# Reading substitutions in a minibinder against RsmD

The target is ribosomal RNA small subunit methyltransferase D (RsmD), a bacterial enzyme that methylates 16S rRNA.

Target sequence: MPRVKSSRSNPSQSPAPQGKSGFVRIISGQWRGRKLPVKDVEGLRPTTDRVKETIFNWLAPHVRGTRCLDLFAGSGGLGLEALSRYAEQVTLIEMDKGAADQIKKNLAALGSSQGQVIQSDAVSWLQGPATPFDLVFLDPPFRRELLPQVCDLLEQRGWLAADALIYLEREKEMADLALPASWQLLKDKQAGQVCYQLYLREVNNEASL

Starting binder, 71 residues: MTEAERDEASFEDDIGLFALLILRRMRRTRRRGGPEALTDEQVFQNLAAGFRDEGYTEDHLRRLRAVVDAQ

Predicted starting complex, target first:
Amino acid sequence: MPRVKSSRSNPSQSPAPQGKSGFVRIISGQWRGRKLPVKDVEGLRPTTDRVKETIFNWLAPHVRGTRCLDLFAGSGGLGLEALSRYAEQVTLIEMDKGAADQIKKNLAALGSSQGQVIQSDAVSWLQGPATPFDLVFLDPPFRRELLPQVCDLLEQRGWLAADALIYLEREKEMADLALPASWQLLKDKQAGQVCYQLYLREVNNEASL
Amino acid sequence: MTEAERDEASFEDDIGLFALLILRRMRRTRRRGGPEALTDEQVFQNLAAGFRDEGYTEDHLRRLRAVVDAQ
């Protein structure tokens, strides 16, 4: 799709536009096919349908009945998909007020009371009172030292059930990050510049393989 | 890549993961216990319904069952 030359009338103001990065689509589950508006925040990269298919191909049907945390919710794409696939509850953490408010509107539009949106910085929120989650999505927008800090807080402060699943999305340049020893890698897939990883948390287990 | 075209290749790449996650759910259910705890068979059937919803065939489910049972 040639992107920039499409309409010539007035390039910065033209309406034609709307291969909208302003929507997220639900792929499967009770809300399959719904399109939900998202906040257009500069620098925010929406999770694509292909990425969601990859992740949820690994996890379905194991999402049903789980307590999920979407720690860097953004558009809410991962957390809303989990709710559509019958997660018991999803907590969505998003620092940007506009994005958080849009996820709340989307939950209301879907008629769901099983999603909870919290406007907060992820690190600050993880310092508060913990409750264990069965499935955690980590798709941070930040590049460097945030991810190791978040992973340590999740492990150390009681945010993870004993056999929790952790999805981690990162750029492939960050391949050698230190993660908690209790996290056993189950899947590691690359597509373009993104690595998609799934971990199983195993406590009281030596990685003696 | 369409659902139909990907099903067999995706299944073969991921059957080990699927089996591991099923066994994990069975183990977790047994540890929680209680008067209405599901049996391993009930857990498998509930998860199999989910696989059917995602477009996996009965042949896929028979192969998956065989891997689960071999553990």

The site on the target spans a helical stretch (N57, W58, A60, P61, H62), neighbouring strands (L165, L186, K187, L198, L200) and acidic loops (D134, D163, E202). The binder meets it with helices 1 and 2.

All structures and binding changes here are computed predictions, unchecked by experiment. Each variant is made from, and compared with, the working design, meaning the best one so far.

## L21Q and E54R

Problem: Binder L21, in helix 1, rests against target H62 and L165. Binder E54, in helix 2, touches target A60 and forms a salt bridge with R85. What follows from glutamine and arginine in their places?

Solution: Predicted binding is greatly reduced, and no reliable pose emerges. Burying a polar amide and putting a positive charge beside target R85 could both contribute.

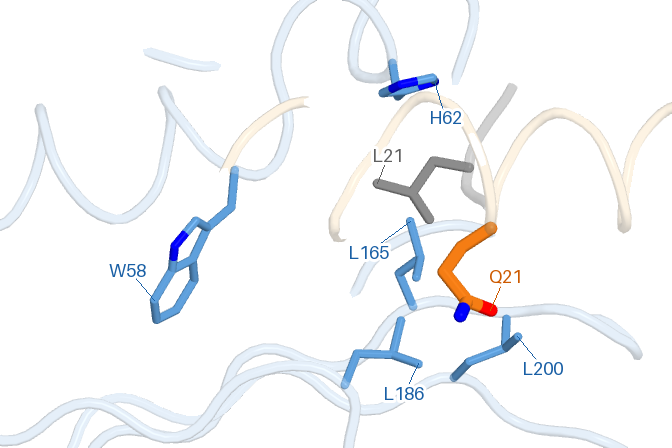
L21Q overlaid on the earlier pose, with the old side chain gray, the new one orange, and target W58, H62, L165, L186 and L200 blue. Only one of the repeated predictions is pictured each time, with dashes for its possible hydrogen bonds; the description keeps to bonds found in a majority of the models.

## F18P

Problem: Binder F18, in helix 1, only grazes target N57, W58 and H62. Can proline replace it?

Solution: The substitution is predicted to be harmful, and the binder's placement becomes uncertain. Proline lacks a backbone amide hydrogen and may distort this part of the helix.

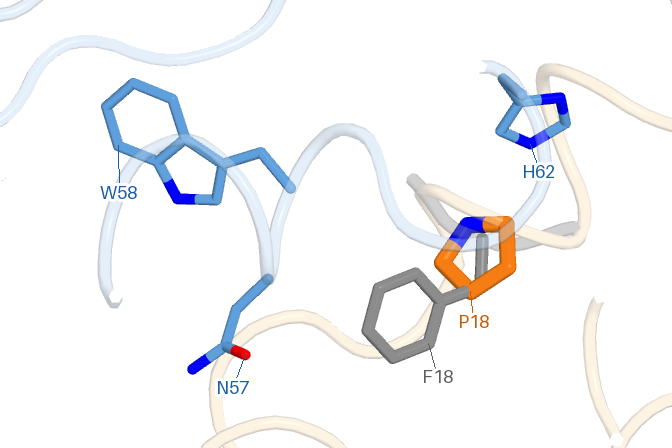
F18P beside target N57, W58 and H62.

## F18D and L21N

Problem: Binder F18 skims the target's helical stretch, while binder L21 contacts target H62 and L165. How do aspartate and asparagine fare here?

Solution: Predicted binding falls sharply, with no dependable pose. Short polar side chains probably suit this largely nonpolar surface poorly, though their separate effects are unknown.

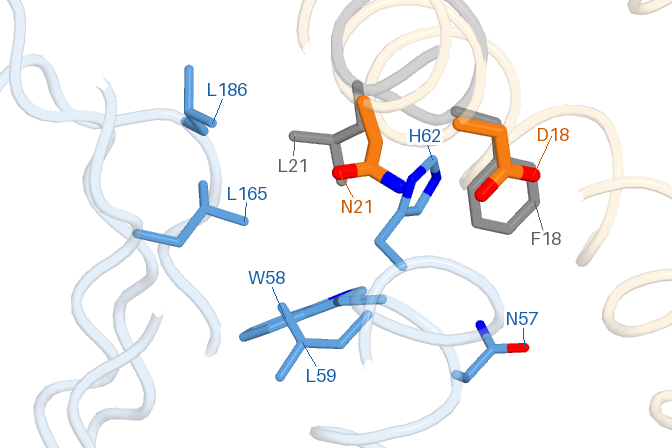
L21N and F18D overlaid on the earlier pose, with target N57, W58, H62 and L165.

## R24N and L47Y

Problem: Binder R24, in helix 1, touches target L165 and holds D163 through a salt bridge and a backbone hydrogen bond. Binder L47, in helix 2, lies on target P61 and H62. What do asparagine and tyrosine change?

Solution: Predicted binding is essentially unchanged. Binder N24 merely brushes target L200, and binder R25 loses its hydrogen bonds to the target backbone. Binder Y47 keeps the packing and adds a hydrogen bond to target H62, so gains may offset losses.

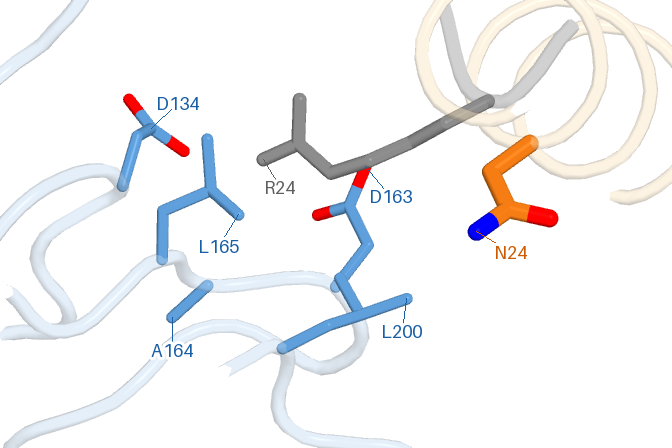
R24N near target D134, D163, L165 and L200.

## L17F

Problem: Binder L17, in helix 1, nestles among target W58, L186, K187 and L198. Does phenylalanine suit this pocket?

Solution: Predicted binding is reduced. No trustworthy pose shows why, but the ring may add bulk without a compensating interaction.

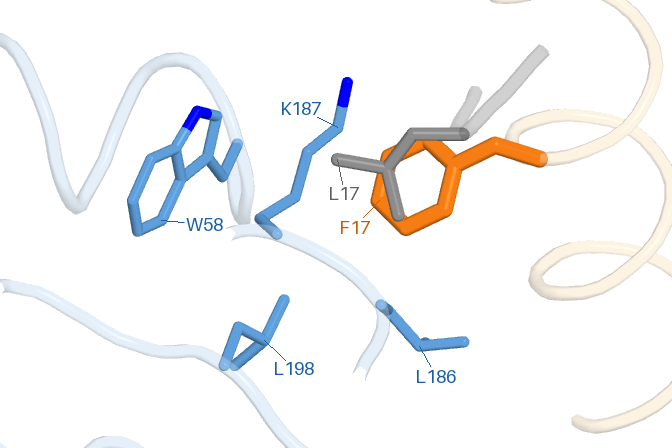
L17F among target W58, L186, K187 and L198.

## R25S and E54V

Problem: Binder R25, in helix 1, hydrogen-bonds to the backbone of target H62 and R64, and binder E54 engages target A60 and R85. What happens with serine and valine?

Solution: The pair is predicted to be harmless. Binder S25 has no lasting contact, and V54 only skims target S28, A60 and R85. The lost polar interactions may be worth little because water competes for them.

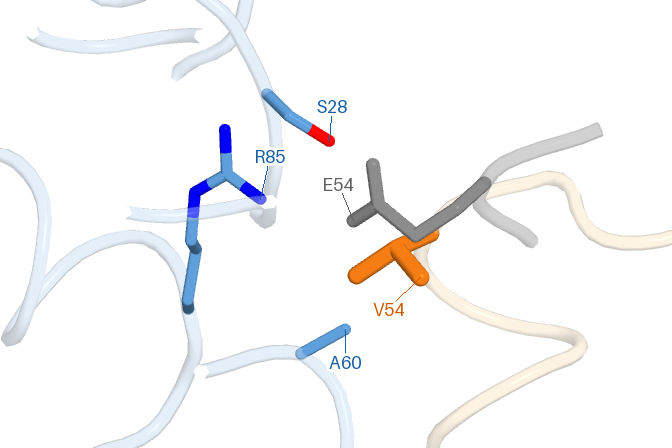
E54V near target S28, A60 and R85.

## R28P

Problem: Binder R28, late in helix 1, forms salt bridges with target D134 and D163. What does proline do here?

Solution: Predicted binding stays about level. Binder P28 makes no stable contact, and binder R24 leaves target L165. The helix may tolerate proline better toward its end than at position 18.

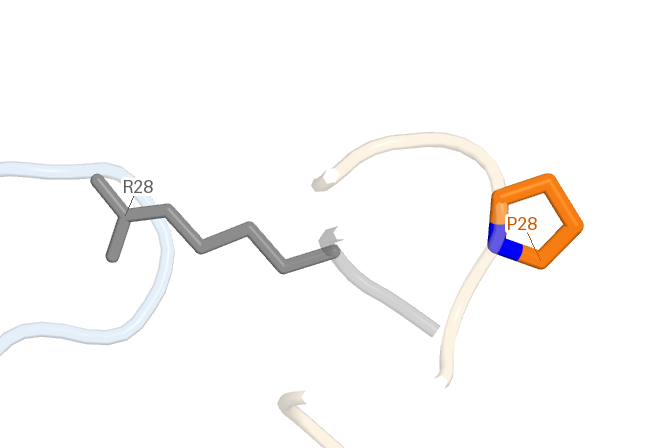
R28P with the old binder overlaid on the new pose and no target residue close enough to draw.

## R24F

Problem: Binder R24 pairs with target D163 and touches L165. Can phenylalanine stand in?

Solution: The exchange is predicted to be harmless. The ring settles on target L200, and binder E54 gains a hydrogen bond to target S28. Nonpolar packing may make up for the missing salt bridge.

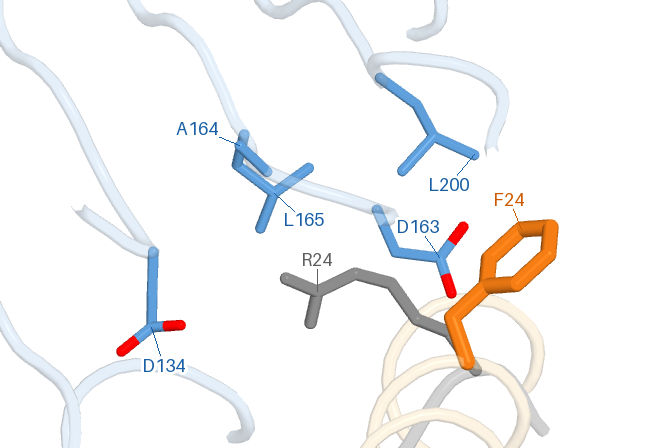
R24F near target D134, D163, L165 and L200.

## F18N and I22N

Problem: In helix 1, binder F18 lightly contacts target N57, W58 and H62, and binder I22 just reaches target H62. What if both become asparagine?

Solution: Predicted binding is reduced, and the pose is unresolved. Lost hydrophobic surface or asparagine's low helix preference could be responsible, at either position.

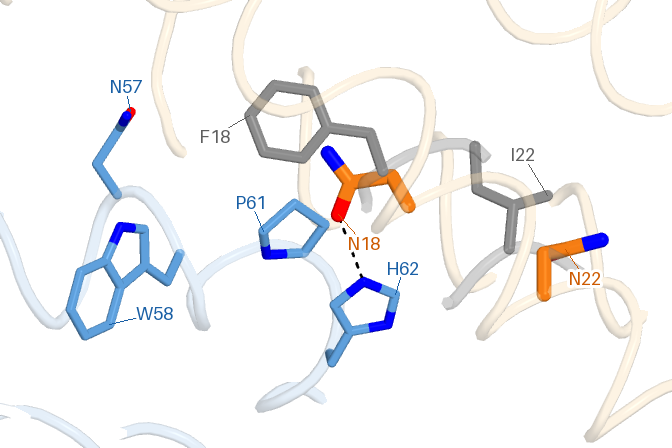
F18N and I22N beside target N57, W58, P61 and H62.

## M1E and L21N

Problem: Binder M1, in the terminal loop, has no persistent target contact, whereas binder L21 sits against target H62 and L165. How do glutamate and asparagine compare?

Solution: Together they are predicted to be very harmful, leaving no credible pose. L21N is the likelier cause, since every variant so far that makes position 21 polar fares very badly.

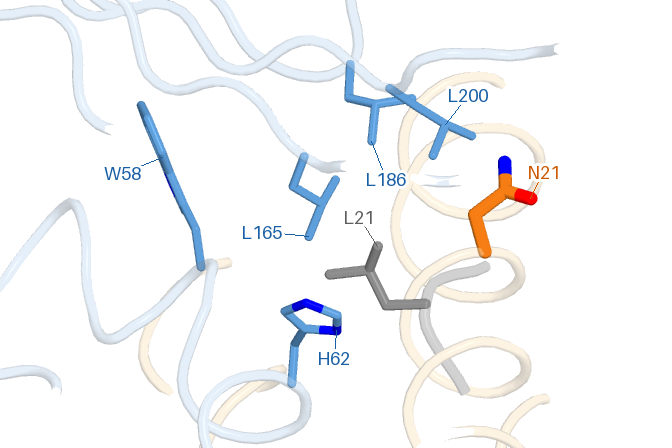
L21N among target W58, H62, L165, L186 and L200.

## R28Y and E54V

Problem: Binder R28 bridges to target D134 and D163, and binder E54 to target R85. What comes of trading these charges for tyrosine and valine?

Solution: Predicted binding is about the same. In a shifted pose, the tyrosine lies on target D163 and the valine on target A60. Binder R24 releases target D163 while binder F18 gains target P61, perhaps in compensation.

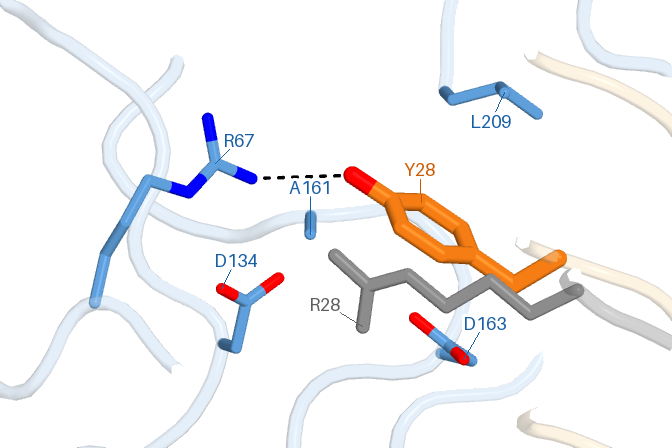
R28Y near target R67, D134, A161, D163 and L209.

## R31L and L47A

Problem: Binder R31, near the end of helix 1, forms a salt bridge with target D163, and binder L47 covers target P61 and H62. What is the effect of leucine and alanine?

Solution: Predicted binding is greatly improved, and both substitutions enter the working design. Binder L31 only grazes target E206 and L209, while binder A47 retains target P61. The pose shifts, bringing binder F18 onto target N57 and P61 and moving binder L21 from target H62 to P61. Hydrogen bonds from binder D13 to target K187 and from binder R24 to target D163 disappear. The smaller alanine may let the helices seat better, but neither substitution is tested alone.

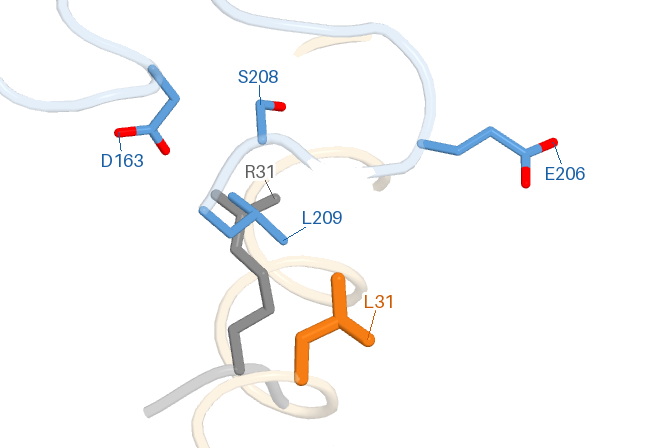
R31L near target D163, E206, S208 and L209.

## L17Y

Problem: Binder L17 still occupies the pocket of target W58, L186, K187 and L198. How does tyrosine fare?

Solution: It is predicted to be helpful and is carried forward. Tyrosine keeps that packing and hydrogen-bonds to the backbone of target W58. Binder R24 gains packing against target D163, although binder D14 and F18 lose target N57 and binder R25 loses a hydrogen bond to target H62. The hydroxyl may supply what phenylalanine lacked, though the pose has also changed since that variant.

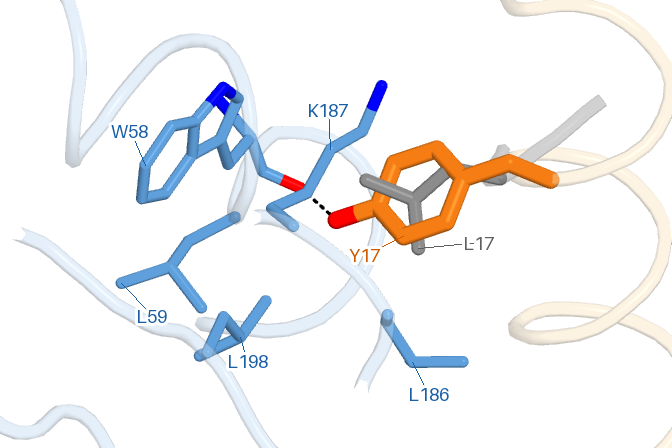
L17Y among target W58, L59, L186, K187 and L198.

## E54I

Problem: Binder E54 now leans on target N57 and pairs with R85. What does isoleucine bring?

Solution: Predicted binding is reduced, so glutamate stays. Isoleucine contacts target N57 and A60, but the salt bridge goes, as does the hydrogen bond from binder Y56 to target N57. Valine was tolerated in earlier paired substitutions, so the cost may reflect the extra bulk or the newer pose rather than charge alone.

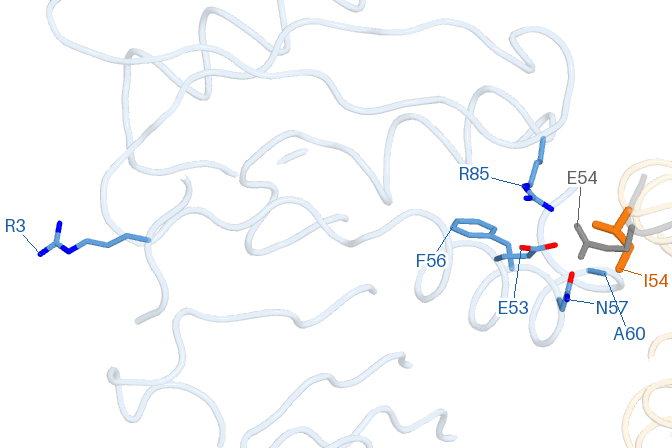
E54I near target E53, F56, N57, A60 and R85.

## L21Y

Problem: Binder L21 now fits against target P61 and L165. What happens with tyrosine here?

Solution: Predicted binding drops steeply. The ring contacts target H62 and L165 but not P61. Binder R24, R25 and N46 lose contacts with target D163, H62 and R64 respectively, despite new packing at the edges of the site. Tyrosine is probably too large for this central position.

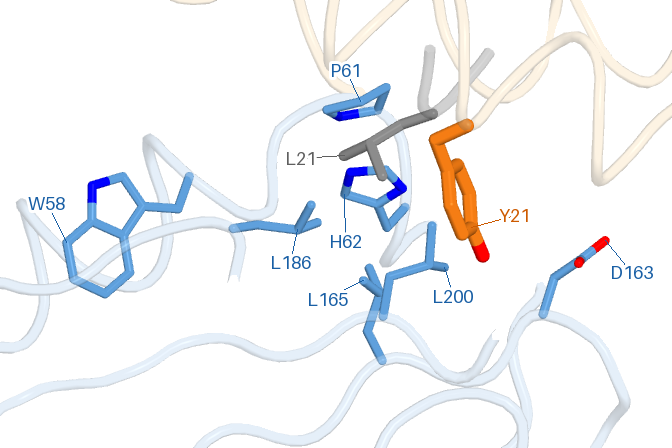
L21Y among target W58, P61, H62, D163 and L165.

## D14Q and R24K

Problem: Binder D14, in helix 1, forms a salt bridge with target K187. Binder R24 pairs with target D163 and E202 and touches L200. Can glutamine and lysine take over?

Solution: Predicted binding is effectively unchanged, and the working design stays. Glutamine hydrogen-bonds to target N57 and K187, and lysine keeps target L200 and E202, while binder R28 slips off target A162. The replacements seem to preserve enough of the polar chemistry.

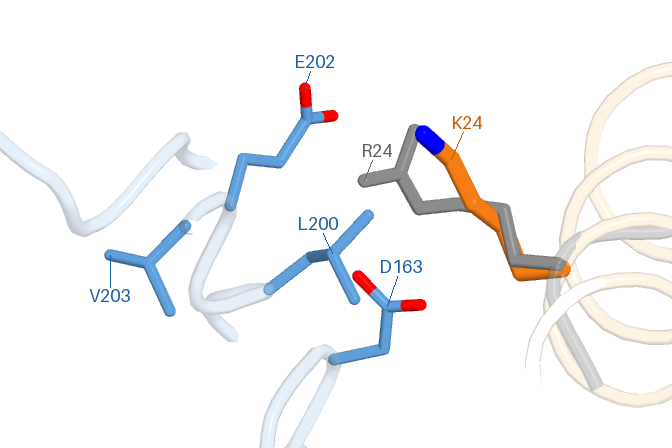
R24K near target D163, L200, E202 and V203.

## F51L

Problem: Binder F51, in helix 2, lies over target A60 and P61. What does leucine change?

Solution: Predicted binding is improved, and the substitution is kept. Leucine retains target P61. Binder L20 reaches target L200 and binder R25 forms a salt bridge with target D134, while binder I22 and R24 lose target P61 and D163 respectively. A smaller side chain may let helix 1 settle more favorably.

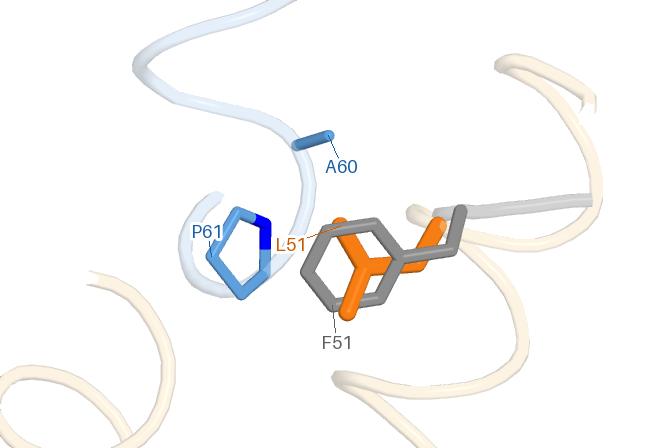
F51L beside target A60 and P61.

## What this target wants from a binder

The best design overall carries L17Y, R31L, L47A and F51L. Its predicted binding is greatly improved over the start, and its interface is modelled with confidence.

Final sequence: MTEAERDEASFEDDIGYFALLILRRMRRTRLRGGPEALTDEQVFQNAAAGLRDEGYTEDHLRRLRAVVDAQ

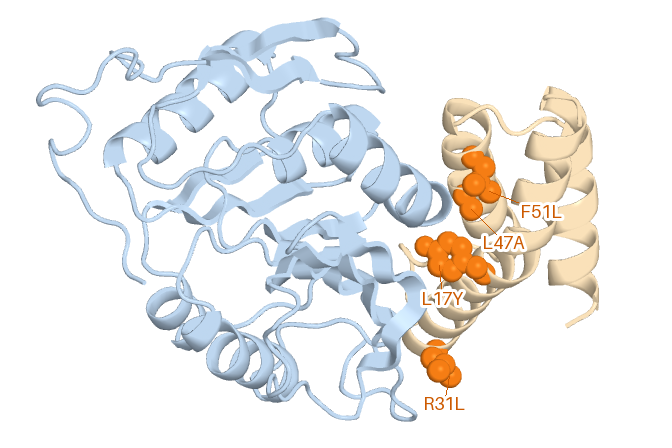
The final complex, with the target pale blue, the binder pale orange and the side chains that differ from the start as orange spheres.

The predictions favor a closely fitted hydrophobic centre on binder helix 1. Tyrosine at 17 packs among target W58, L186 and K187 and bonds to the W58 backbone. Phenylalanine at 18 meets target P61, and leucines at 20 and 21 meet target L200 and L165. On binder helix 2, modest nonpolar side chains are favored against target P61: leucine at 51 and possibly alanine at 47, which is tested only alongside R31L.

Around this centre, the modelled charges are complementary. Binder R24, R25 and R28 face the target's acidic loops, while binder D14 and E54 pair with target K187 and R85. These positions often tolerate change, although glutamate is preferred to isoleucine at 54.

The predictions argue most strongly against polar or bulky replacements for binder L21. They also disfavor proline at 18, probably small polar residues there too, and phenylalanine at 17, at least in the starting pose.